Interviewer: The target is a bacterial phosphoesterase with this sequence: MKIGVISDTHLSAPSGLTSSITHWLRNSRTLDEIRNILATYFAGVERIIHAGDFVDETVVEMLQEFAPLEAVHGNADGPQIQKRFPSHKILELGGFRIGLTHGDGAPHGIMGRVRQHFDQVDAIVFGHTHQPLNMRHNGILYFNPGSPTDRLFAPCHSIGMLELTQSIRGELICL

The starting design is a 64-residue minibinder: GDYENYEKAYTILDKVDAGEFDVSDPDDYRMIMQVIDFYASKGPENIPLMIFLIFLILKAELNQ

Where do they meet?

Designer: Every verdict on binding here comes from a prediction of the interface, so structures and outcomes alike are computed, not measured. The site has a helical stretch, including target Ile21, Thr22, Trp24, Leu25 and Arg26, and loops bearing Pro107, Thr129, Leu152 and Phe153. The binder's first helix spans both parts, its second reaches a loop, and its third lies against the helical stretch. This is our initial working design.

Interviewer: What do you expect Y6R with D17E to do to target engagement?

Designer: Probably weaken it. In the first helix, binder Tyr6 rests against target Leu152 and Phe153, while binder Asp17 hydrogen-bonds to target Thr22 and forms a salt bridge with Arg26. The candidate has no reliable pose. Arginine may suit that nonpolar patch poorly, but either change could be responsible.

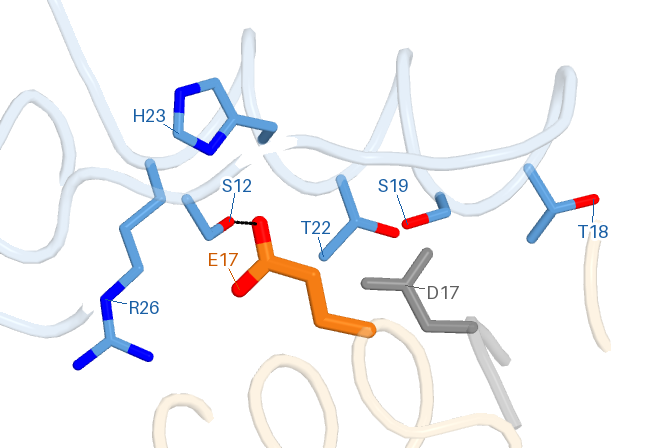
D17E near target Thr22 and Arg26, with the old side chain gray, the new one orange and target residues blue. Here and below, any dashes link polar atoms that lie close in one sampled model; the text counts only contacts that most of the models share.

Interviewer: Does A9N with E45I raise, lower or preserve binding?

Designer: It lowers predicted binding. Binder Ala9, in the first helix, only grazes target Leu152, and binder Glu45, in the third, has no steady partner. The candidate cannot be placed confidently, and such sparse contacts don't explain why.

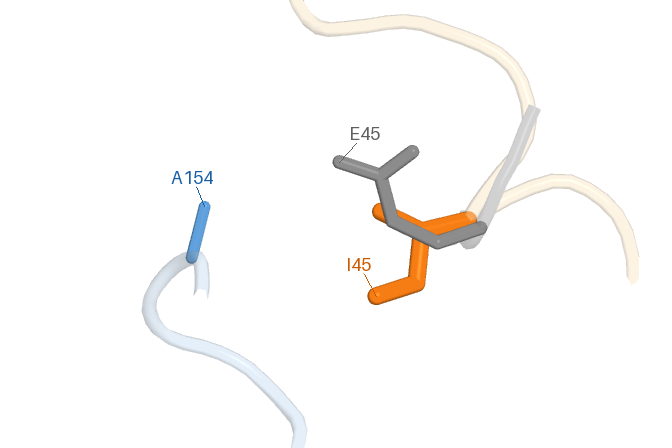
E45I near target Ala154, with the candidate laid onto the earlier pose.

Interviewer: True or false: D14G with D17E would favor binding.

Designer: False; the pair is expected to disfavor it. Both binder aspartates form salt bridges with target Arg26. Glycine removes one charge and may loosen the helix, while glutamate extends the other charge outward. No dependable pose emerges to check either idea.

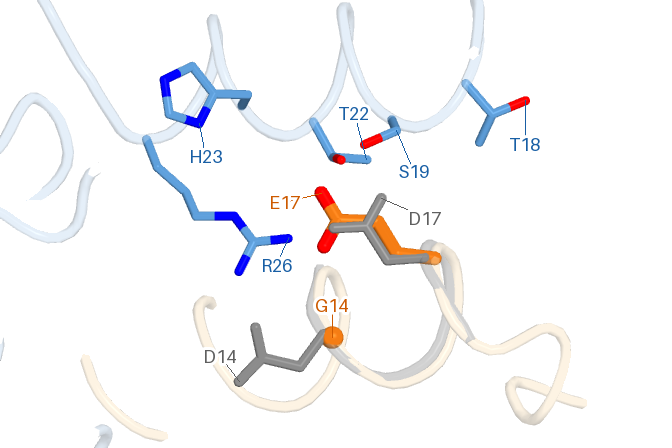
D14G and D17E near target Thr22 and Arg26, overlaid on the earlier pose.

Interviewer: What follows from Y6K with A9G?

Designer: Probably weaker engagement, with an uncertain pose. Lysine takes away the ring lying against target Leu152 and Phe153, and glycine replaces a helix-friendly alanine nearby. Lost packing or a floppier first helix could account for it.

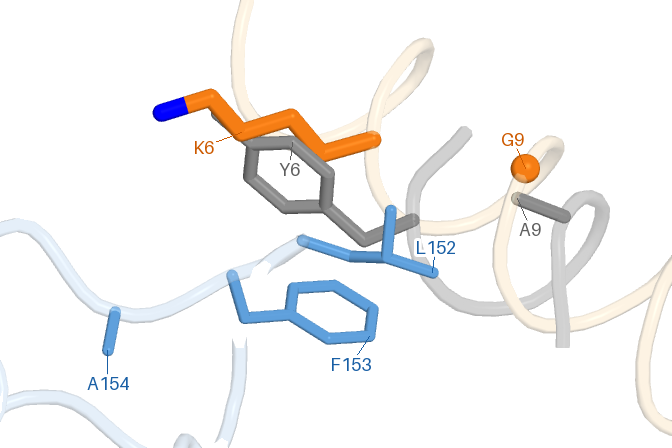
Y6K and A9G beside target Leu152, Phe153 and Ala154.

Interviewer: Which way does binding go with L13I, D17E and L49F?

Designer: Down, in the prediction. Binder Leu13 nestles among target Thr22, Leu25 and Arg26, close to the polar contacts of binder Asp17. Binder Leu49, in the third helix, only brushes target Leu25 and Leu152. Altered branching, length or bulk might spoil this fit, but the new contacts are unresolved.

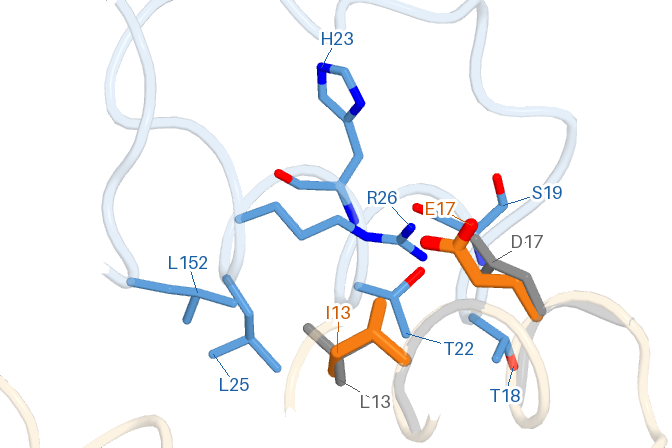
L13I and D17E near target Thr22, Leu25 and Arg26, overlaid on the earlier pose.

Interviewer: Is it true that Y3W would favor binding?

Designer: No; predicted binding is about the same, so Tyr3 stays. Near the start of the binder's first helix, either ring sits against target Ala106, Pro107, Thr129 and Phe153. These loops seem to have room for tryptophan, although it finds no new partner.

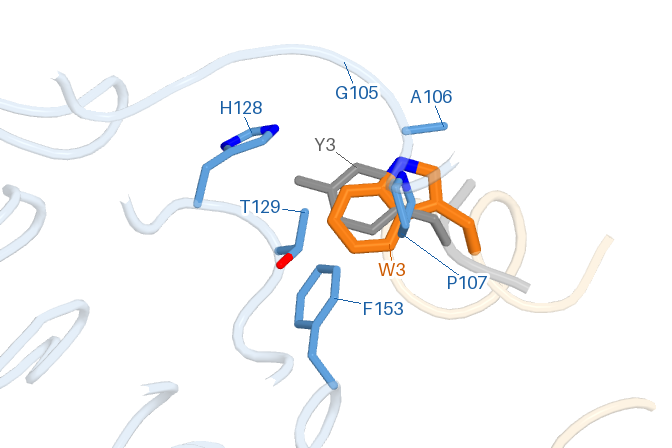
Y3W among target Ala106, Pro107, Thr129 and Phe153.

Interviewer: What is your forecast for Y6R alone?

Designer: Probably weaker engagement. Replacing binder Tyr6 is enough by itself to leave the pose in doubt. Together with the lysine candidate, that suggests target Leu152 and Phe153 prefer a broad ring to a flexible, positively charged chain.

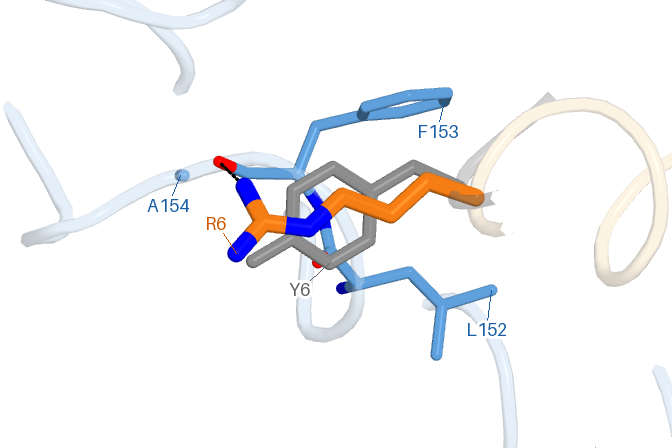
Y6R beside target Leu152, Phe153 and Ala154.

Interviewer: Do Y3F and L13I raise binding, lower it or leave it alone?

Designer: They are predicted to lower it, and no trustworthy pose results. Phenylalanine keeps a ring for the target loops, losing only the hydroxyl. Isoleucine branches nearer the backbone than leucine and may fit less well against target Thr22, Leu25 and Arg26, though the pair doesn't isolate that effect.

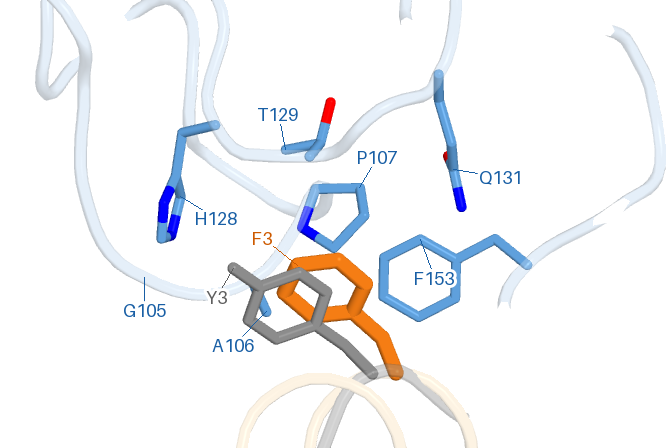
Y3F near target Pro107, His128, Thr129 and Phe153.

Interviewer: True or false: Y6F, D14Y and Y39L together would help binding.

Designer: False; they probably hinder it. D14Y removes a charge paired with target Arg26. Y39L, in the second helix, removes a side chain that can hydrogen-bond to the backbone of target Leu152, while Y6F keeps its ring. Lost polar links are a plausible cause, but the candidate's placement is uncertain.

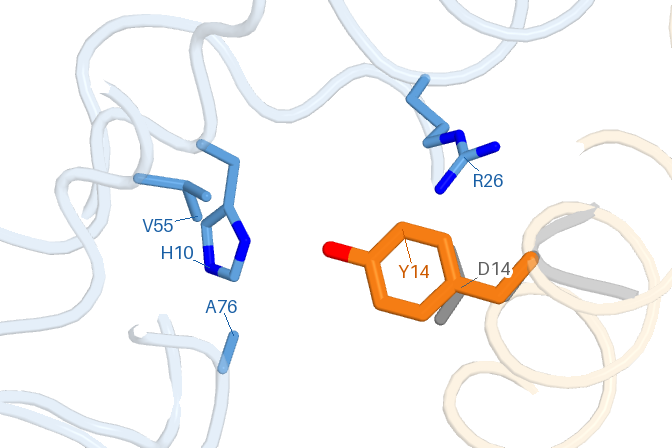
D14Y near target His10, Arg26, Val55 and Ala76, overlaid on the earlier pose.

Interviewer: How would Y3M, Y10D and L13E affect engagement?

Designer: They would probably weaken it. Binder Tyr10 lies against target Arg26, His130 and Leu152 and hydrogen-bonds to Asp150. The candidate gives up that ring and the one at position 3, and puts a charge where leucine meets target Leu25. It has no convincing pose, perhaps because so much packing surface goes.

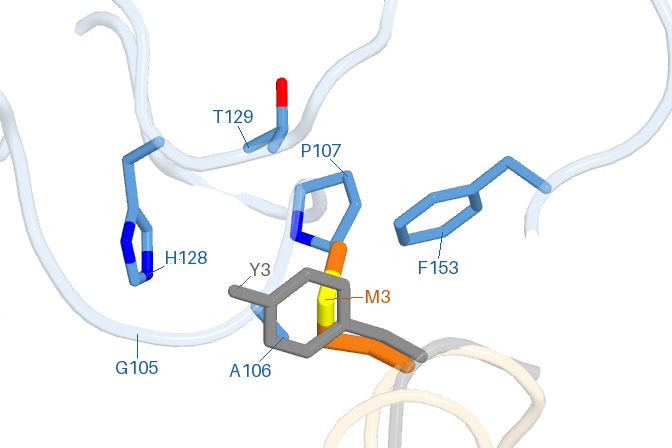
Y3M near target Pro107, Thr129 and Phe153, overlaid on the earlier pose.

Interviewer: Does combining Y3F, D17E and N46H raise, lower or preserve binding?

Designer: It raises predicted binding, and all three enter the working design. Binder Phe3 keeps tyrosine's partners and adds target Gly105 and His128. Binder Glu17 retains the links to target Thr22 and Arg26 and reaches Ser19. In the third helix, binder His46 settles against target Leu152, which asparagine only skims. Fuller packing may explain the gain, but no single change can claim it.

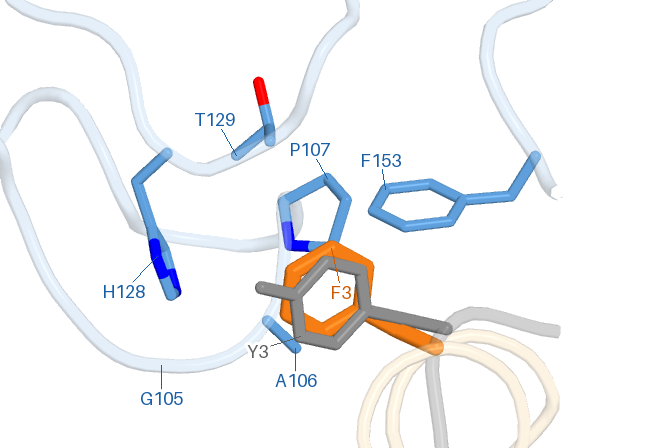
Y3F among target Gly105, Pro107, His128 and Phe153.

Interviewer: True or false: E17Q with Y39S would favor binding over that design.

Designer: False; the prediction is weaker binding, without a reliable pose. Glutamine can hydrogen-bond but cannot form a salt bridge with target Arg26. Serine is probably too short to reach the backbone of target Leu152 as binder Tyr39 does.

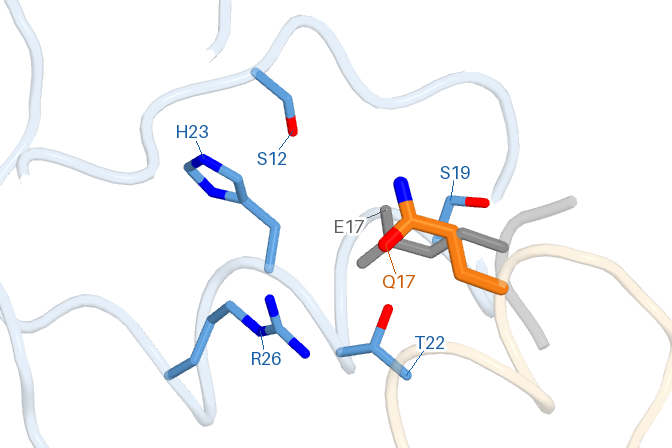
E17Q near target Ser19, Thr22 and Arg26.

Interviewer: What do you predict for F3M with E17L?

Designer: Probably far weaker engagement. Methionine lacks the flat ring that fits the target loops, and leucine can make neither the hydrogen bond to target Thr22 nor the salt bridge to Arg26. The pose is unresolved, possibly because both ends of the first helix lose their hold.

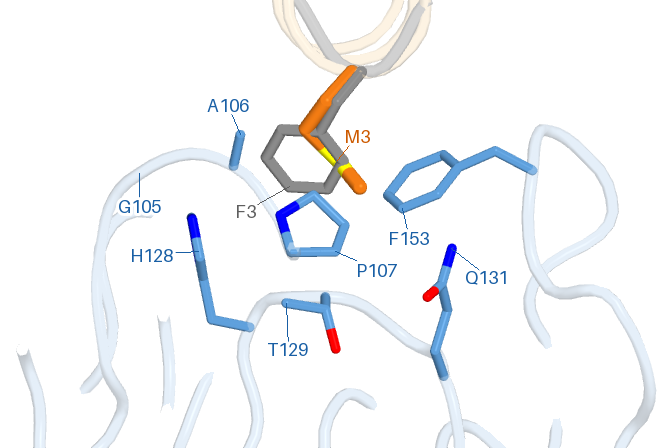
F3M near target Pro107, His128 and Phe153, overlaid on the earlier pose.

Interviewer: Does E7R move binding up, down or neither?

Designer: It roughly preserves predicted binding and isn't kept. Binder Glu7, in the first helix, just brushes target His128. Arginine grazes target Asn75 as well, while binder Tyr6 loses contact with target Leu152. Tolerance of a charge reversal suggests a peripheral position.

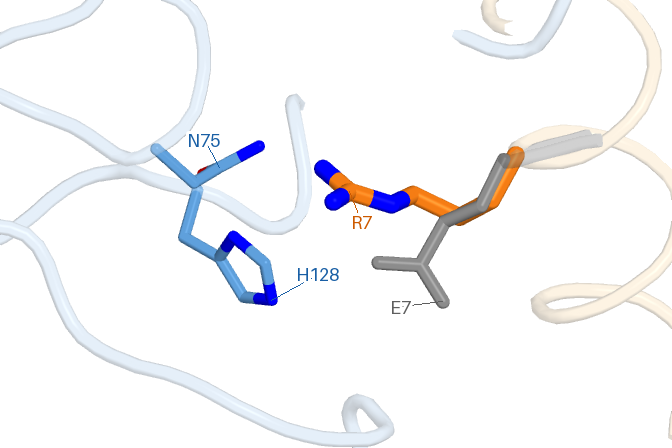
E7R beside target Asn75 and His128.

Interviewer: True or false: E17D would favor binding.

Designer: True, as modelled, so aspartate returns to the working design. It gives up target Ser19 but keeps the hydrogen bond to Thr22 and the salt bridge with Arg26. The shorter chain may make those links at less cost in flexibility. This also hints that the earlier gain comes from Y3F, N46H or both.

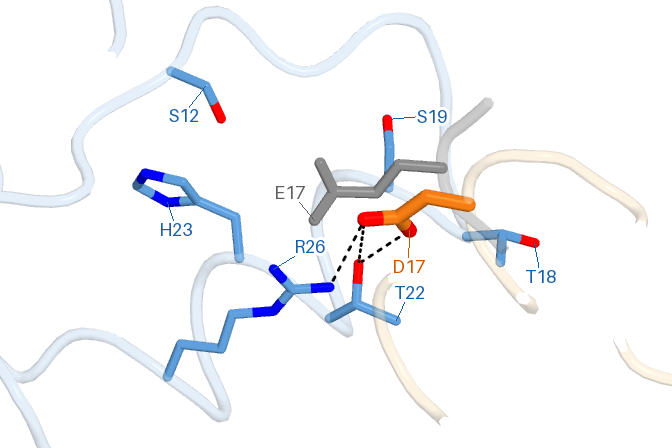
E17D near target Ser19, Thr22 and Arg26.

Interviewer: What is the likely consequence of D14W with H46D?

Designer: Probably much weaker engagement, with no dependable placement. Tryptophan replaces a salt bridge to target Arg26 with bulk, and aspartate brings a charge to where binder His46 meets the nonpolar target Leu152. Every candidate replacing binder Asp14 fares worse, though always alongside other changes.

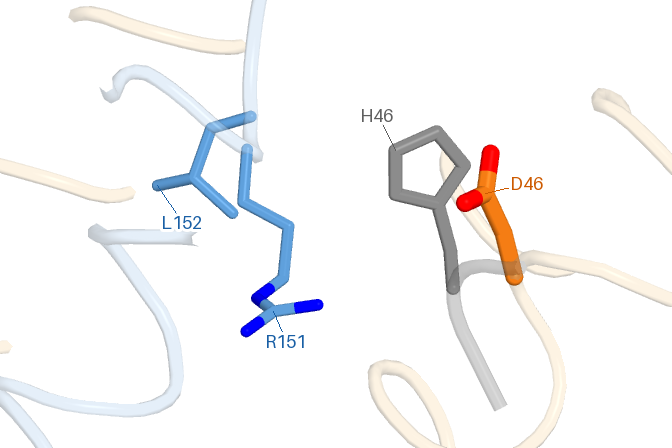
H46D beside target Arg151 and Leu152, overlaid on the earlier pose.

Interviewer: Do F3W and Y10Q raise, lower or preserve binding?

Designer: They are predicted to raise it, and both are kept. Binder Trp3 holds phenylalanine's partners except target Gly105. Binder Gln10 gives up target His130 and Asp150, stays against Leu152 and hydrogen-bonds to Arg26. Binder Leu13 and Leu49 lose packing against target Leu25. The new hydrogen bond may help, but the contacts alone don't explain the gain.

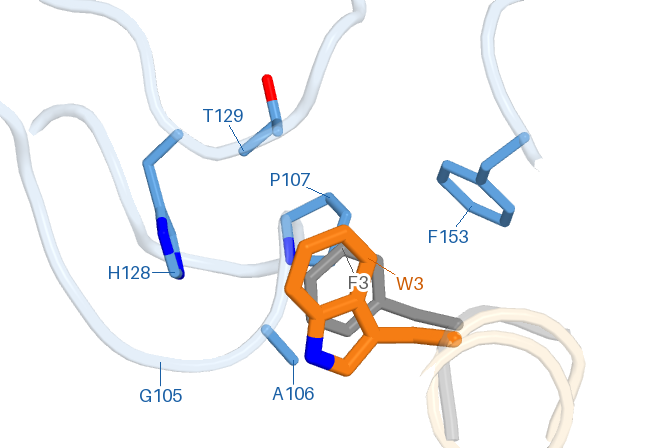
F3W among target Pro107, His128, Thr129 and Phe153.

Interviewer: Is it true that L13F, L49F and F52I would favor binding?

Designer: No; they are expected to disfavor it greatly. Binder Leu13 sits against target Thr22 and Arg26, while binder Phe52, in the third helix, covers target Ile21, Thr22 and Leu25. Binder Leu49 makes only glancing contact. All three stay hydrophobic, so shape is the likelier problem, although there is no firm pose to inspect.

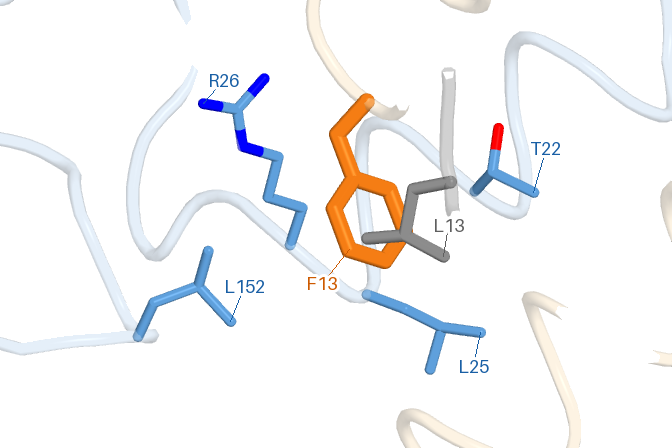
L13F near target Thr22, Leu25, Arg26 and Leu152.

Interviewer: What would I51F with I54L do to engagement?

Designer: Probably strengthen it, and both join the working design. Neither third-helix isoleucine has a steady target contact, whereas binder Phe51 meets target Leu25 and binder Leu54 meets target Ile21 and Thr22. Binder Leu13, Val16 and Tyr39 gain packing against target Leu25, Thr22 and Leu152, respectively. Meanwhile binder Gln10, Pro48 and Phe52 lose it against target Leu152, Trp24 and Ile21, in that order. Such widespread differences suggest the binder resettles on the target's nonpolar helical face.

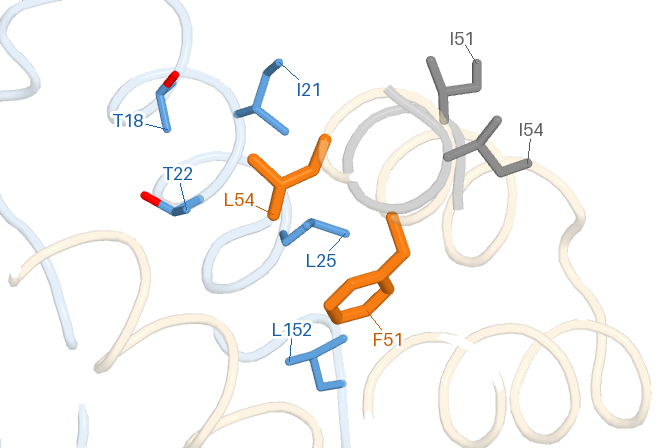
I51F and I54L near target Ile21, Thr22 and Leu25, with the old binder laid onto the new pose.

Interviewer: Which design is best overall?

Designer: That one, carrying Y3W, Y10Q, N46H, I51F and I54L. Its predicted binding is far better than the starting design's, and its interface is modelled with confidence. Its sequence is: GDWENYEKAQTILDKVDAGEFDVSDPDDYRMIMQVIDFYASKGPEHIPLMFFLLFLILKAELNQ

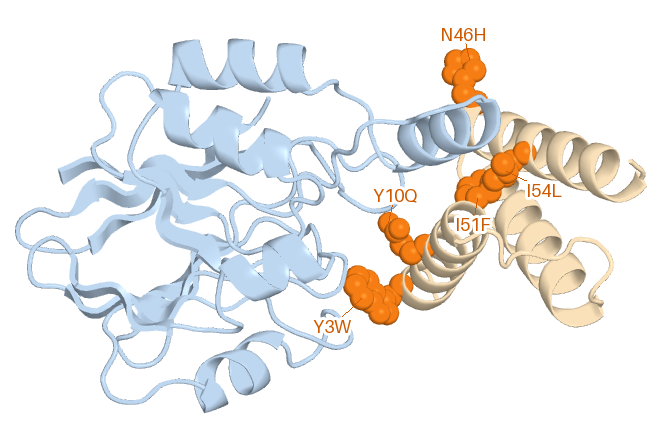
The final complex, with the target pale blue, the binder pale orange and side chains that differ from the start as orange spheres.

Interviewer: So what does this target want from a binder?

Designer: At the loops, the predictions favor aromatic rings: binder position 3 against target Pro107, Thr129 and Phe153, binder Tyr6 against target Leu152 and Phe153, and binder Tyr39 reaching the backbone of target Leu152. Around target Arg26, they favor short acids at binder positions 14 and 17, a hydrogen-bonding residue at 10 and leucine at 13.

They also favor a largely nonpolar third helix. In the final model, binder His46, Met50, Phe51, Leu53 and Leu54 cover target Ile21, Trp24 and Leu25, flanked by binder Ile47 on target Arg151 and Leu152 and binder Ile57 on target Leu17.

They argue against positive charge at binder position 6. Less certainly, since the changes come in groups, they disfavor methionine at 3, losing either acid, replacing Leu13 or Tyr39, and adding glycine within the first helix.